The target is large ribosomal subunit protein uL29 from Parachlamydia: MSKARELINQSLDELQASLSDKRKELYALVVAKKNTKKLEKPHRIPSLKKDIARLHTVIHAKTLQEQSQAV

The starting design is an 81-residue minibinder: SPLSPEEERELVEEDVELIFAIVLLGAPESVIREAVRPVREDWREMSPEARRRFLEGLREIERENPEKARALDLVRRFLAQ

Predicted structure:
């Protein structure tokens, strides 16, 4: 995942697109795990969940910052 | 934990980088709590080296950004909850 300091320089639109892409990847991995009962990269799901959580946090912070500046 | 030492180190660096980013943005207490929660939840499973690296990362942020000391005190407080 891009370092968090690089994320704060991206627009909210770019960050939302990255979040959507990671959620799609997570969904695909969960479906694949169900179909085979095994995952070739067992740490990928927890790692991806952490990436999604980090994106959520950066998006939350930037949204509040932009709301404050828009007043 | 199935993580190699290098993988664990990289995750700790990402955790510290997130804290740094939201502190630089001036995030409020609720966002700081949100950022800390995954680290707090993992704390008992983290190696002693990973815990030490995370805490040293916070000290480095504070050293370079002394005006953010209150935000980093909140991070430490939320980590201890």
């Amino acid at each position: 995942m891009s370092k968090a300091r690089e994320l704060i320089n991206q627009s909210l639109d770019e960050l939302q697109a990255s979040l959507s892409d990671k959620r799609k990847e997570l969904y695909a991995l969960v479906v694949a795990k169900k179909n085979t009962k095994k995952l070739e990269k067992p740490h990928r799901i927890p790692s991806l969940k952490k990436d999604i959580a980090r994106l959520h946090t950066v998006i939350h912070a930037k949204t509040l910052q932009e709301q404050s500046q828009a007043v | 934990s199935p993580l190699s030492p290098e993988e664990e180190r990289e995750l700790v660096e990402e955790d510290v980088e997130l804290i740094f980013a939201i502190v630089l943005l001036g995030a409020p207490e609720s966002v700081i709590r949100e950022a800390v929660r995954p680290v707090r939840e993992d704390w008992r499973e983290m190696s002693p080296e990973a815990r030490r690296r995370f805490l040293e990362g916070l000290r480095e942020i504070e050293r370079e950004n002394p005006e953010k000391a209150r935000a980093l005190d909140l991070v430490r407080r939320f980590l201890a909850q």

The site is largely helical. On the target, Ala4, Ile8 and Ala61 offer nonpolar surface, while Arg5, Lys50, Asp51 and Arg54 supply charge. The binder meets it with its first two helices and the loop between them. All structures and binding outcomes here are computational estimates, and none has been measured.

## Step 1: position 14

Arginine in place of the binder's Glu14 moves predicted binding upward. In the first helix, glutamate forms a salt bridge with target Arg54 but sits near the like charge of Asp51. Arginine pairs with that aspartate and hydrogen bonds to target Ser47. Turning a repulsion into an attraction probably helps, and this design becomes the current lead.

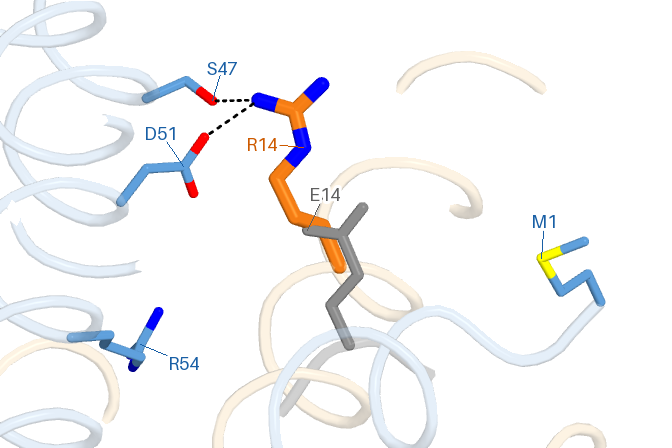
Arginine in place of Glu14 near target Ser47, Asp51 and Arg54, with the old side chain gray, the new one orange and target residues blue. Only one of the repeated predictions is pictured each time, with dashes for its possible hydrogen bonds; the text counts only contacts that most of the models share.

## Step 2: position 3

The predicted outcome of histidine in place of the binder's Leu3 is a loss of binding. This loop leucine rests against target His43, whereas histidine finds no lasting partner. Losing that nonpolar contact may be part of the cost, and leucine stays.

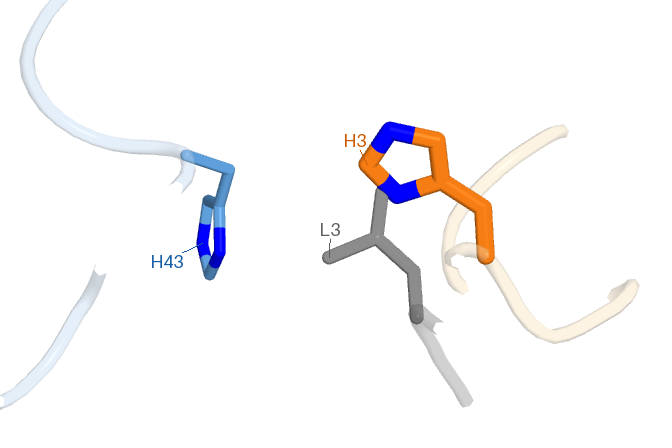
Histidine in place of Leu3, with target His43.

## Step 3: position 17

Were the binder to take on tryptophan in place of Glu17, modelled binding would weaken. From the first helix, glutamate hydrogen bonds to target Ser2 and the backbone of Lys3 and Ala4. Tryptophan still touches the latter residues, but the hydrogen bonds disappear and the binder shifts. A carboxylate seems better suited to this polar spot, and Glu17 remains.

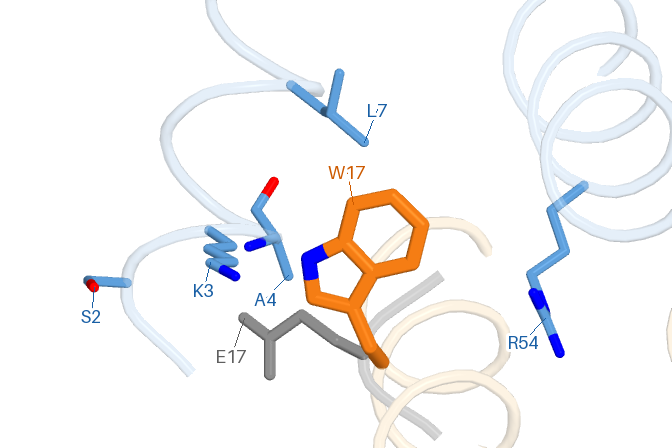
Tryptophan in place of Glu17, near target Ser2, Lys3 and Ala4.

## Step 4: positions 24 and 28

Alanine in place of the binder's Leu24, together with tyrosine in place of Pro28, sends predicted binding downward. Leucine, in the first helix, reaches target Arg5 and Ile8, while alanine reaches only Ile8. The loop proline grazes target Leu64, and tyrosine makes no stable contact. Either substitution could be responsible, and neither is kept.

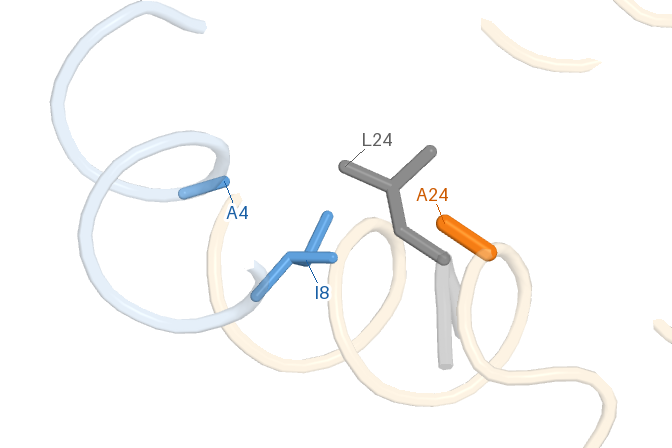
Alanine in place of Leu24, with target Ala4 and Ile8.

## Step 5: position 25

The computed outcome of phenylalanine in place of the binder's Leu25 is a large loss of binding. This first-helix leucine nestles among target Ile8, Ala61 and Lys62, and its backbone hydrogen bonds to Gln65. The variant cannot be placed reliably on the target, so its contacts are unknown. A rigid aromatic ring may fit poorly where branched leucine fits well. Leu25 stays.

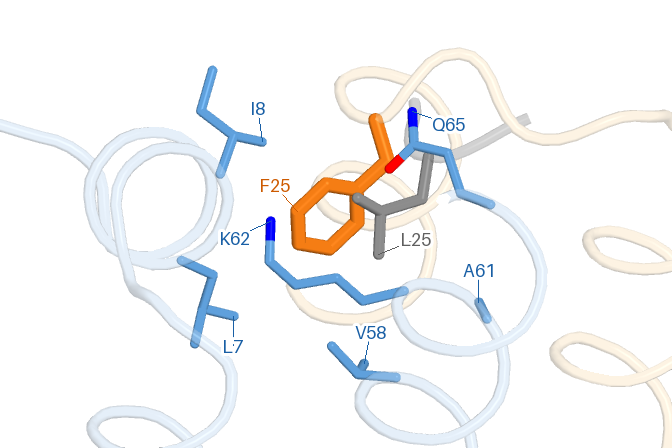
Phenylalanine in place of Leu25, among target Ile8, Ala61, Lys62 and Gln65.

## Step 6: position 27

With glutamine in place of the binder's Ala27, binding is expected to weaken. The loop alanine only brushes target Ala61, and glutamine makes fuller contact with it. However, binder Ile22 loses touch with target Val58. A local gain may be disturbing nearby packing, and the substitution is dropped.

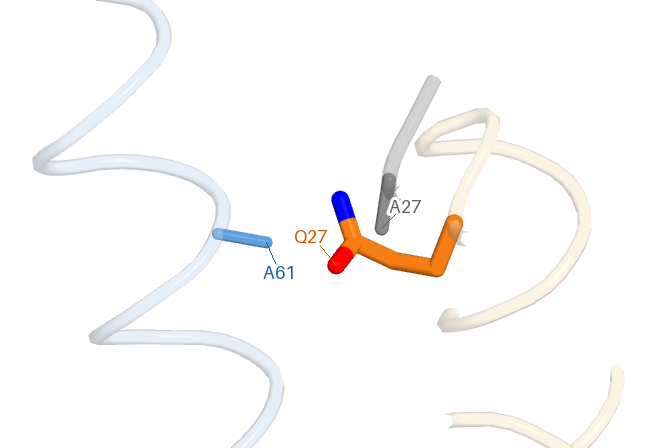
Glutamine in place of Ala27, with target Ala61.

## Step 7: position 18

Aspartate in place of the binder's Leu18 leaves predicted binding about level. Leucine, in the first helix, lies against target Asp51 and Arg54. Aspartate gains a salt bridge with the arginine but brings negative charge close to Asp51. Attraction and repulsion plausibly cancel, and the current lead is unchanged.

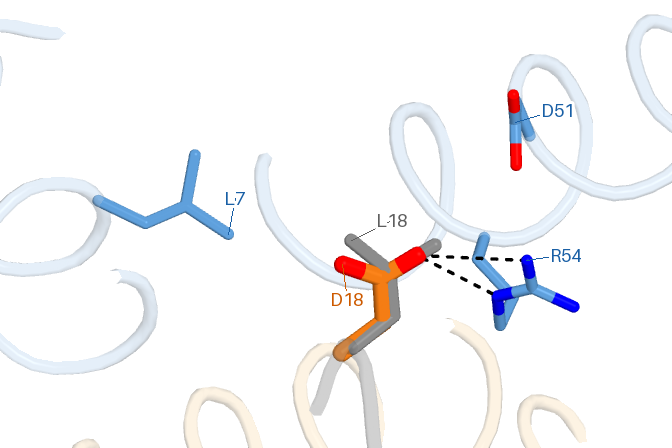
Aspartate in place of Leu18, near target Asp51 and Arg54.

## Step 8: positions 3 and 35

The modelled outcome of tryptophan in place of the binder's Leu3, with arginine in place of Ala35, is a severe loss of binding. In the current lead, Leu3 touches target His43, and the backbone of Ala35, in the second helix, hydrogen bonds to target Arg54. No dependable complex emerges for the variant. Added bulk or charge could be the cause, but the substitutions cannot be separated. Both are discarded.

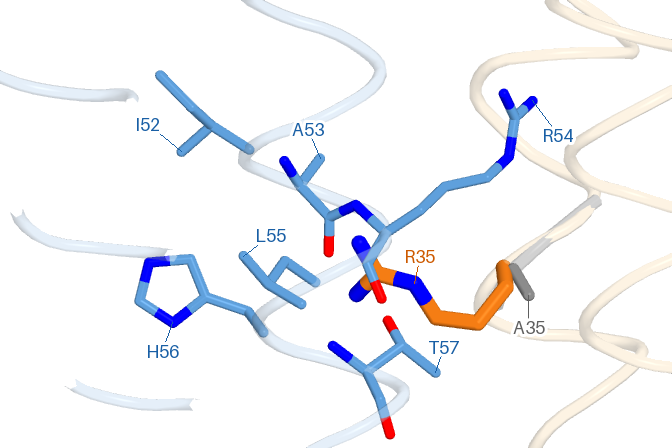
Arginine in place of Ala35, laid onto the earlier design's pose near target Ala53, Arg54 and Thr57.

## Step 9: positions 25 and 42

Were the binder to take on asparagine in place of Leu25 and glutamate in place of Asp42, predicted binding would fall sharply. The variant's position on the target is uncertain. Asparagine would put a polar amide beside target Ile8 and Ala61, while glutamate lengthens the second-helix side chain that pairs with target Lys50. The first looks more disruptive, though this step does not isolate it. Neither is retained.

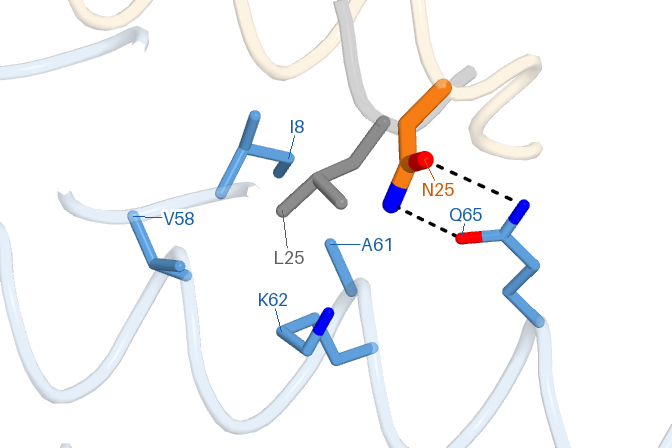
Asparagine in place of Leu25, among target Ile8, Ala61 and Lys62.

## Step 10: position 3

Lysine in place of the binder's Leu3 takes predicted binding downward. Lysine preserves the contact with target His43, though the backbone hydrogen bond from binder Leu25 to target Gln65 disappears. That bond also vanishes in step 7 with no net cost, so the contacts do not readily explain this result. Leucine is kept.

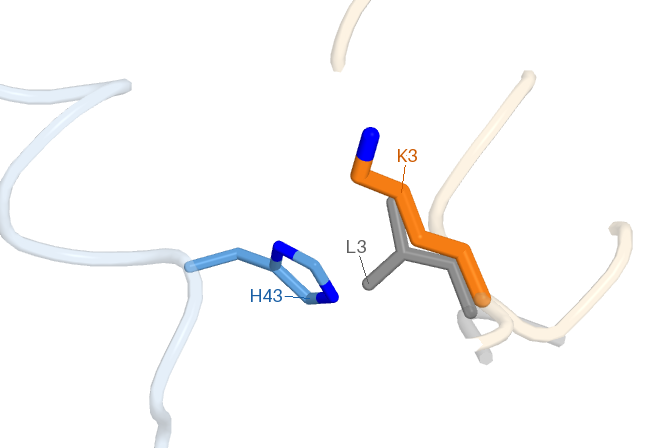
Lysine in place of Leu3, with target His43.

## Step 11: position 14

The expected outcome of leucine in place of the binder's Arg14 is a large loss of binding. Leucine can offer neither arginine's salt bridge to target Asp51 nor its hydrogen bond to Ser47, and no trustworthy binding arrangement is found. This charged patch appears to need a polar partner, so Arg14 carries forward.

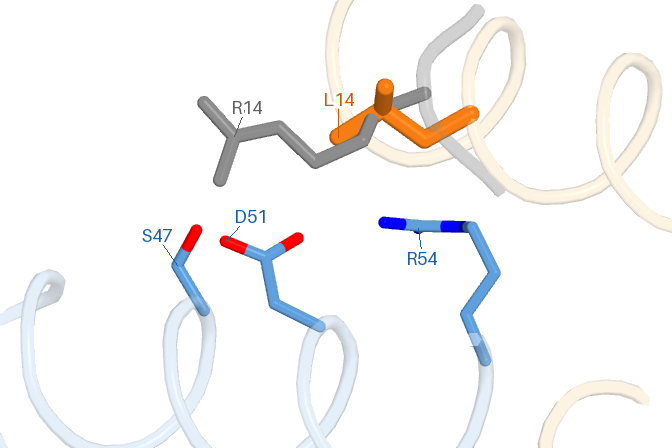
Leucine in place of Arg14, near target Ser47, Asp51 and Arg54.

## Step 12: position 18

With histidine in place of the binder's Leu18, predicted binding improves greatly. Leucine lies against target Asp51 and Arg54. Histidine keeps the Arg54 contact, hydrogen bonds to that residue's backbone and reaches Thr57. Its ring probably succeeds by combining packing with hydrogen bonding, without the negative charge that aspartate brings near Asp51. This design becomes the current lead.

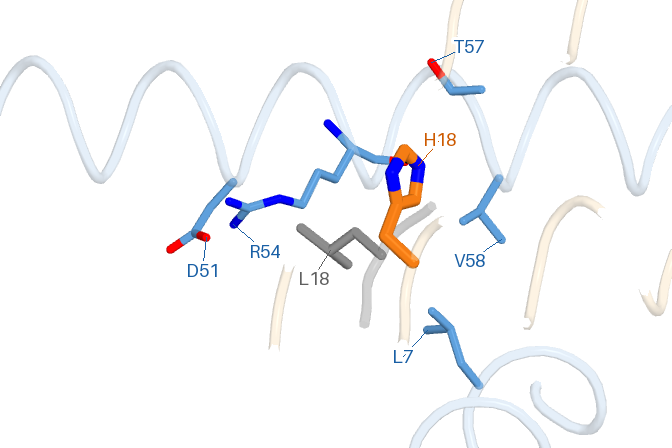
Histidine in place of Leu18, near target Asp51, Arg54 and Thr57.

## Step 13: position 35

Leucine in place of the binder's Ala35 drives computed binding steeply downward. Alanine only just reaches target Thr57, and the leucine variant has no reliable placement. A light contact need not mean spare room: the helices may approach too closely for a larger side chain, which would also fit the arginine in step 8. Ala35 stays.

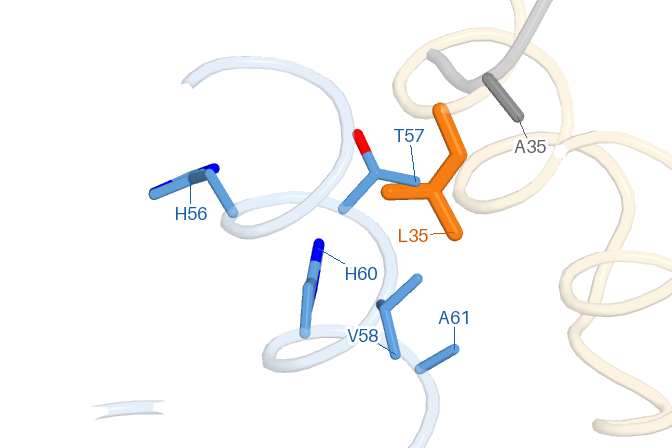
Leucine in place of Ala35, laid onto the earlier design's pose near target His56, Thr57 and His60.

## Step 14: positions 18 and 20

The predicted outcome of glutamate in place of the binder's His18, with tryptophan in place of Phe20, is a large loss of binding. Glutamate forms a salt bridge with target Arg54, but gives up histidine's hydrogen bond and Thr57 contact and sits near Asp51. Nearby in the first helix, tryptophan touches target Ala4 as phenylalanine does. The contacts point toward position 18, without clearing tryptophan. Both are set aside.

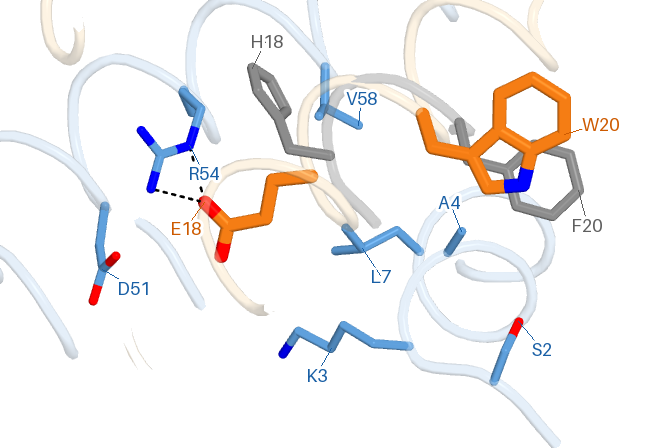
Glutamate in place of His18 and tryptophan in place of Phe20, near target Ala4, Asp51 and Arg54.

## Step 15: positions 21 and 65

Were the binder to take on isoleucine in place of Ala21 and valine in place of Asn65, modelled binding would decline. Isoleucine extends the first helix's contact from target Ala4 to Ile8 and Val58, while valine loses the loop asparagine's faint contact with target Arg5. Binder His18 also loses its hydrogen bond to the target backbone. Crowding is possible, but neither substitution is tested alone, and neither is kept.

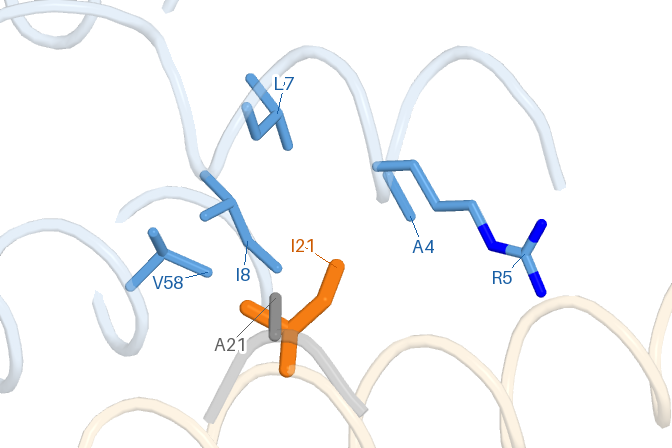
Isoleucine in place of Ala21, near target Ala4, Ile8 and Val58.

## Step 16: position 15

Lysine in place of the binder's Asp15 pushes predicted binding far downward. This first-helix aspartate forms salt bridges with target Lys50 and Arg54. The variant yields no credible complex, most likely because a positive charge now faces positive partners. Asp15 remains.

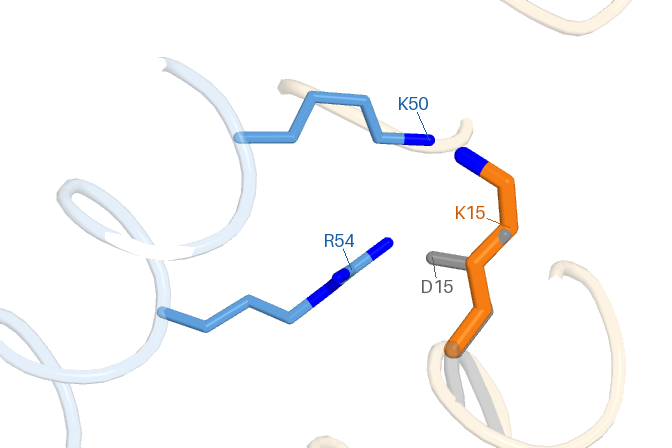
Lysine in place of Asp15, laid onto the earlier design's pose near target Lys50 and Arg54.

## Step 17: positions 14 and 38

The computed outcome of aspartate in place of the binder's Arg14, with isoleucine in place of Pro38, is a gain in binding. Arginine pairs with target Asp51 but lies near the like charge of Arg54. Aspartate reverses this, forming salt bridges with target Lys3 and Arg54 while sitting near Asp51.

In the second helix, proline touches target Lys50, whereas isoleucine lies against Ala53 and Arg54. Binder Leu11 now meets target Lys50, and binder Asp42 gains a salt bridge with Arg54, although Asp15 loses its link to Lys50 and His18 its bond to the target backbone. The credit cannot be divided, and both substitutions are carried forward.

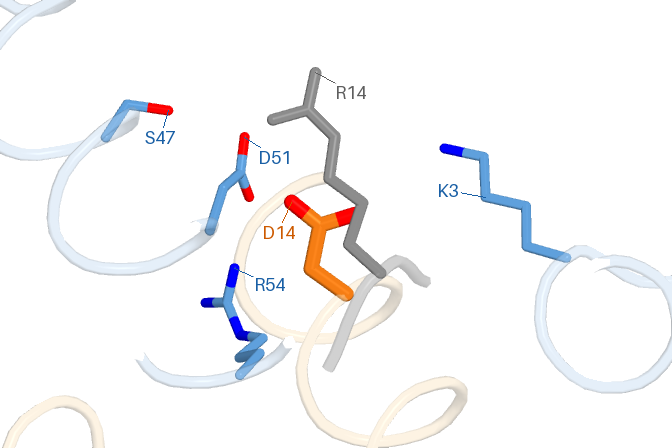
Aspartate in place of Arg14, near target Lys3, Asp51 and Arg54.

## The resulting design

The design from step 17 is the best overall: SPLSPEEERELVEDDVEHIFAIVLLGAPESVIREAVRIVREDWREMSPEARRRFLEGLREIERENPEKARALDLVRRFLAQ

It differs from the start by Asp14, His18 and Ile38. It is predicted to bind far better, and its interface is modelled with confidence.

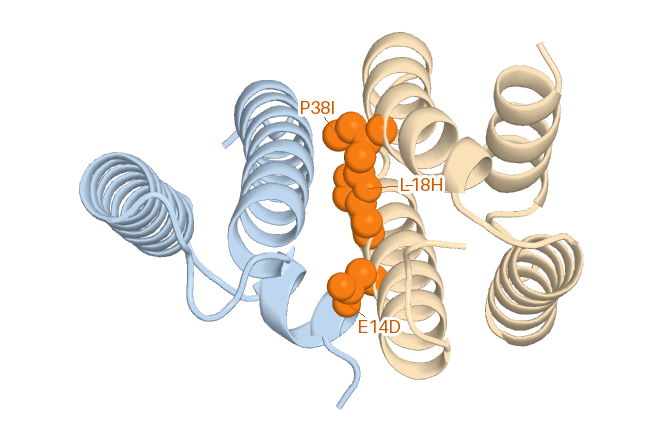
The whole final complex, with the target pale blue, the binder pale orange and side chains that differ from the start as orange spheres.

## What this target asks of a binder

The predictions favor acidic side chains around target Lys50 and Arg54, supplied by binder Asp15 and Asp42. Binder position 14 lies between opposite charges and can use either sign: arginine helps alone, and aspartate does well alongside Ile38. At position 18 they favor histidine, which in the final complex lies against target Arg54 and hydrogen bonds to Thr57. Binder Glu17 and Glu34 add hydrogen bonds to the target's Ala4 backbone and His60.

For the nonpolar surface around target Ile8 and Ala61, the predictions favor keeping binder Leu25, supported by Leu24 and Val31. They also favor retaining the binder's Leu3 and its small Ala27 and Ala35.

In the binder, they argue against positive charge at 15, leucine at 14, bulky aromatics at 17 or 25, and a larger side chain at 35. Extra contact alone does not ensure better predicted binding: size, charge and hydrogen bonding must suit the local surface together.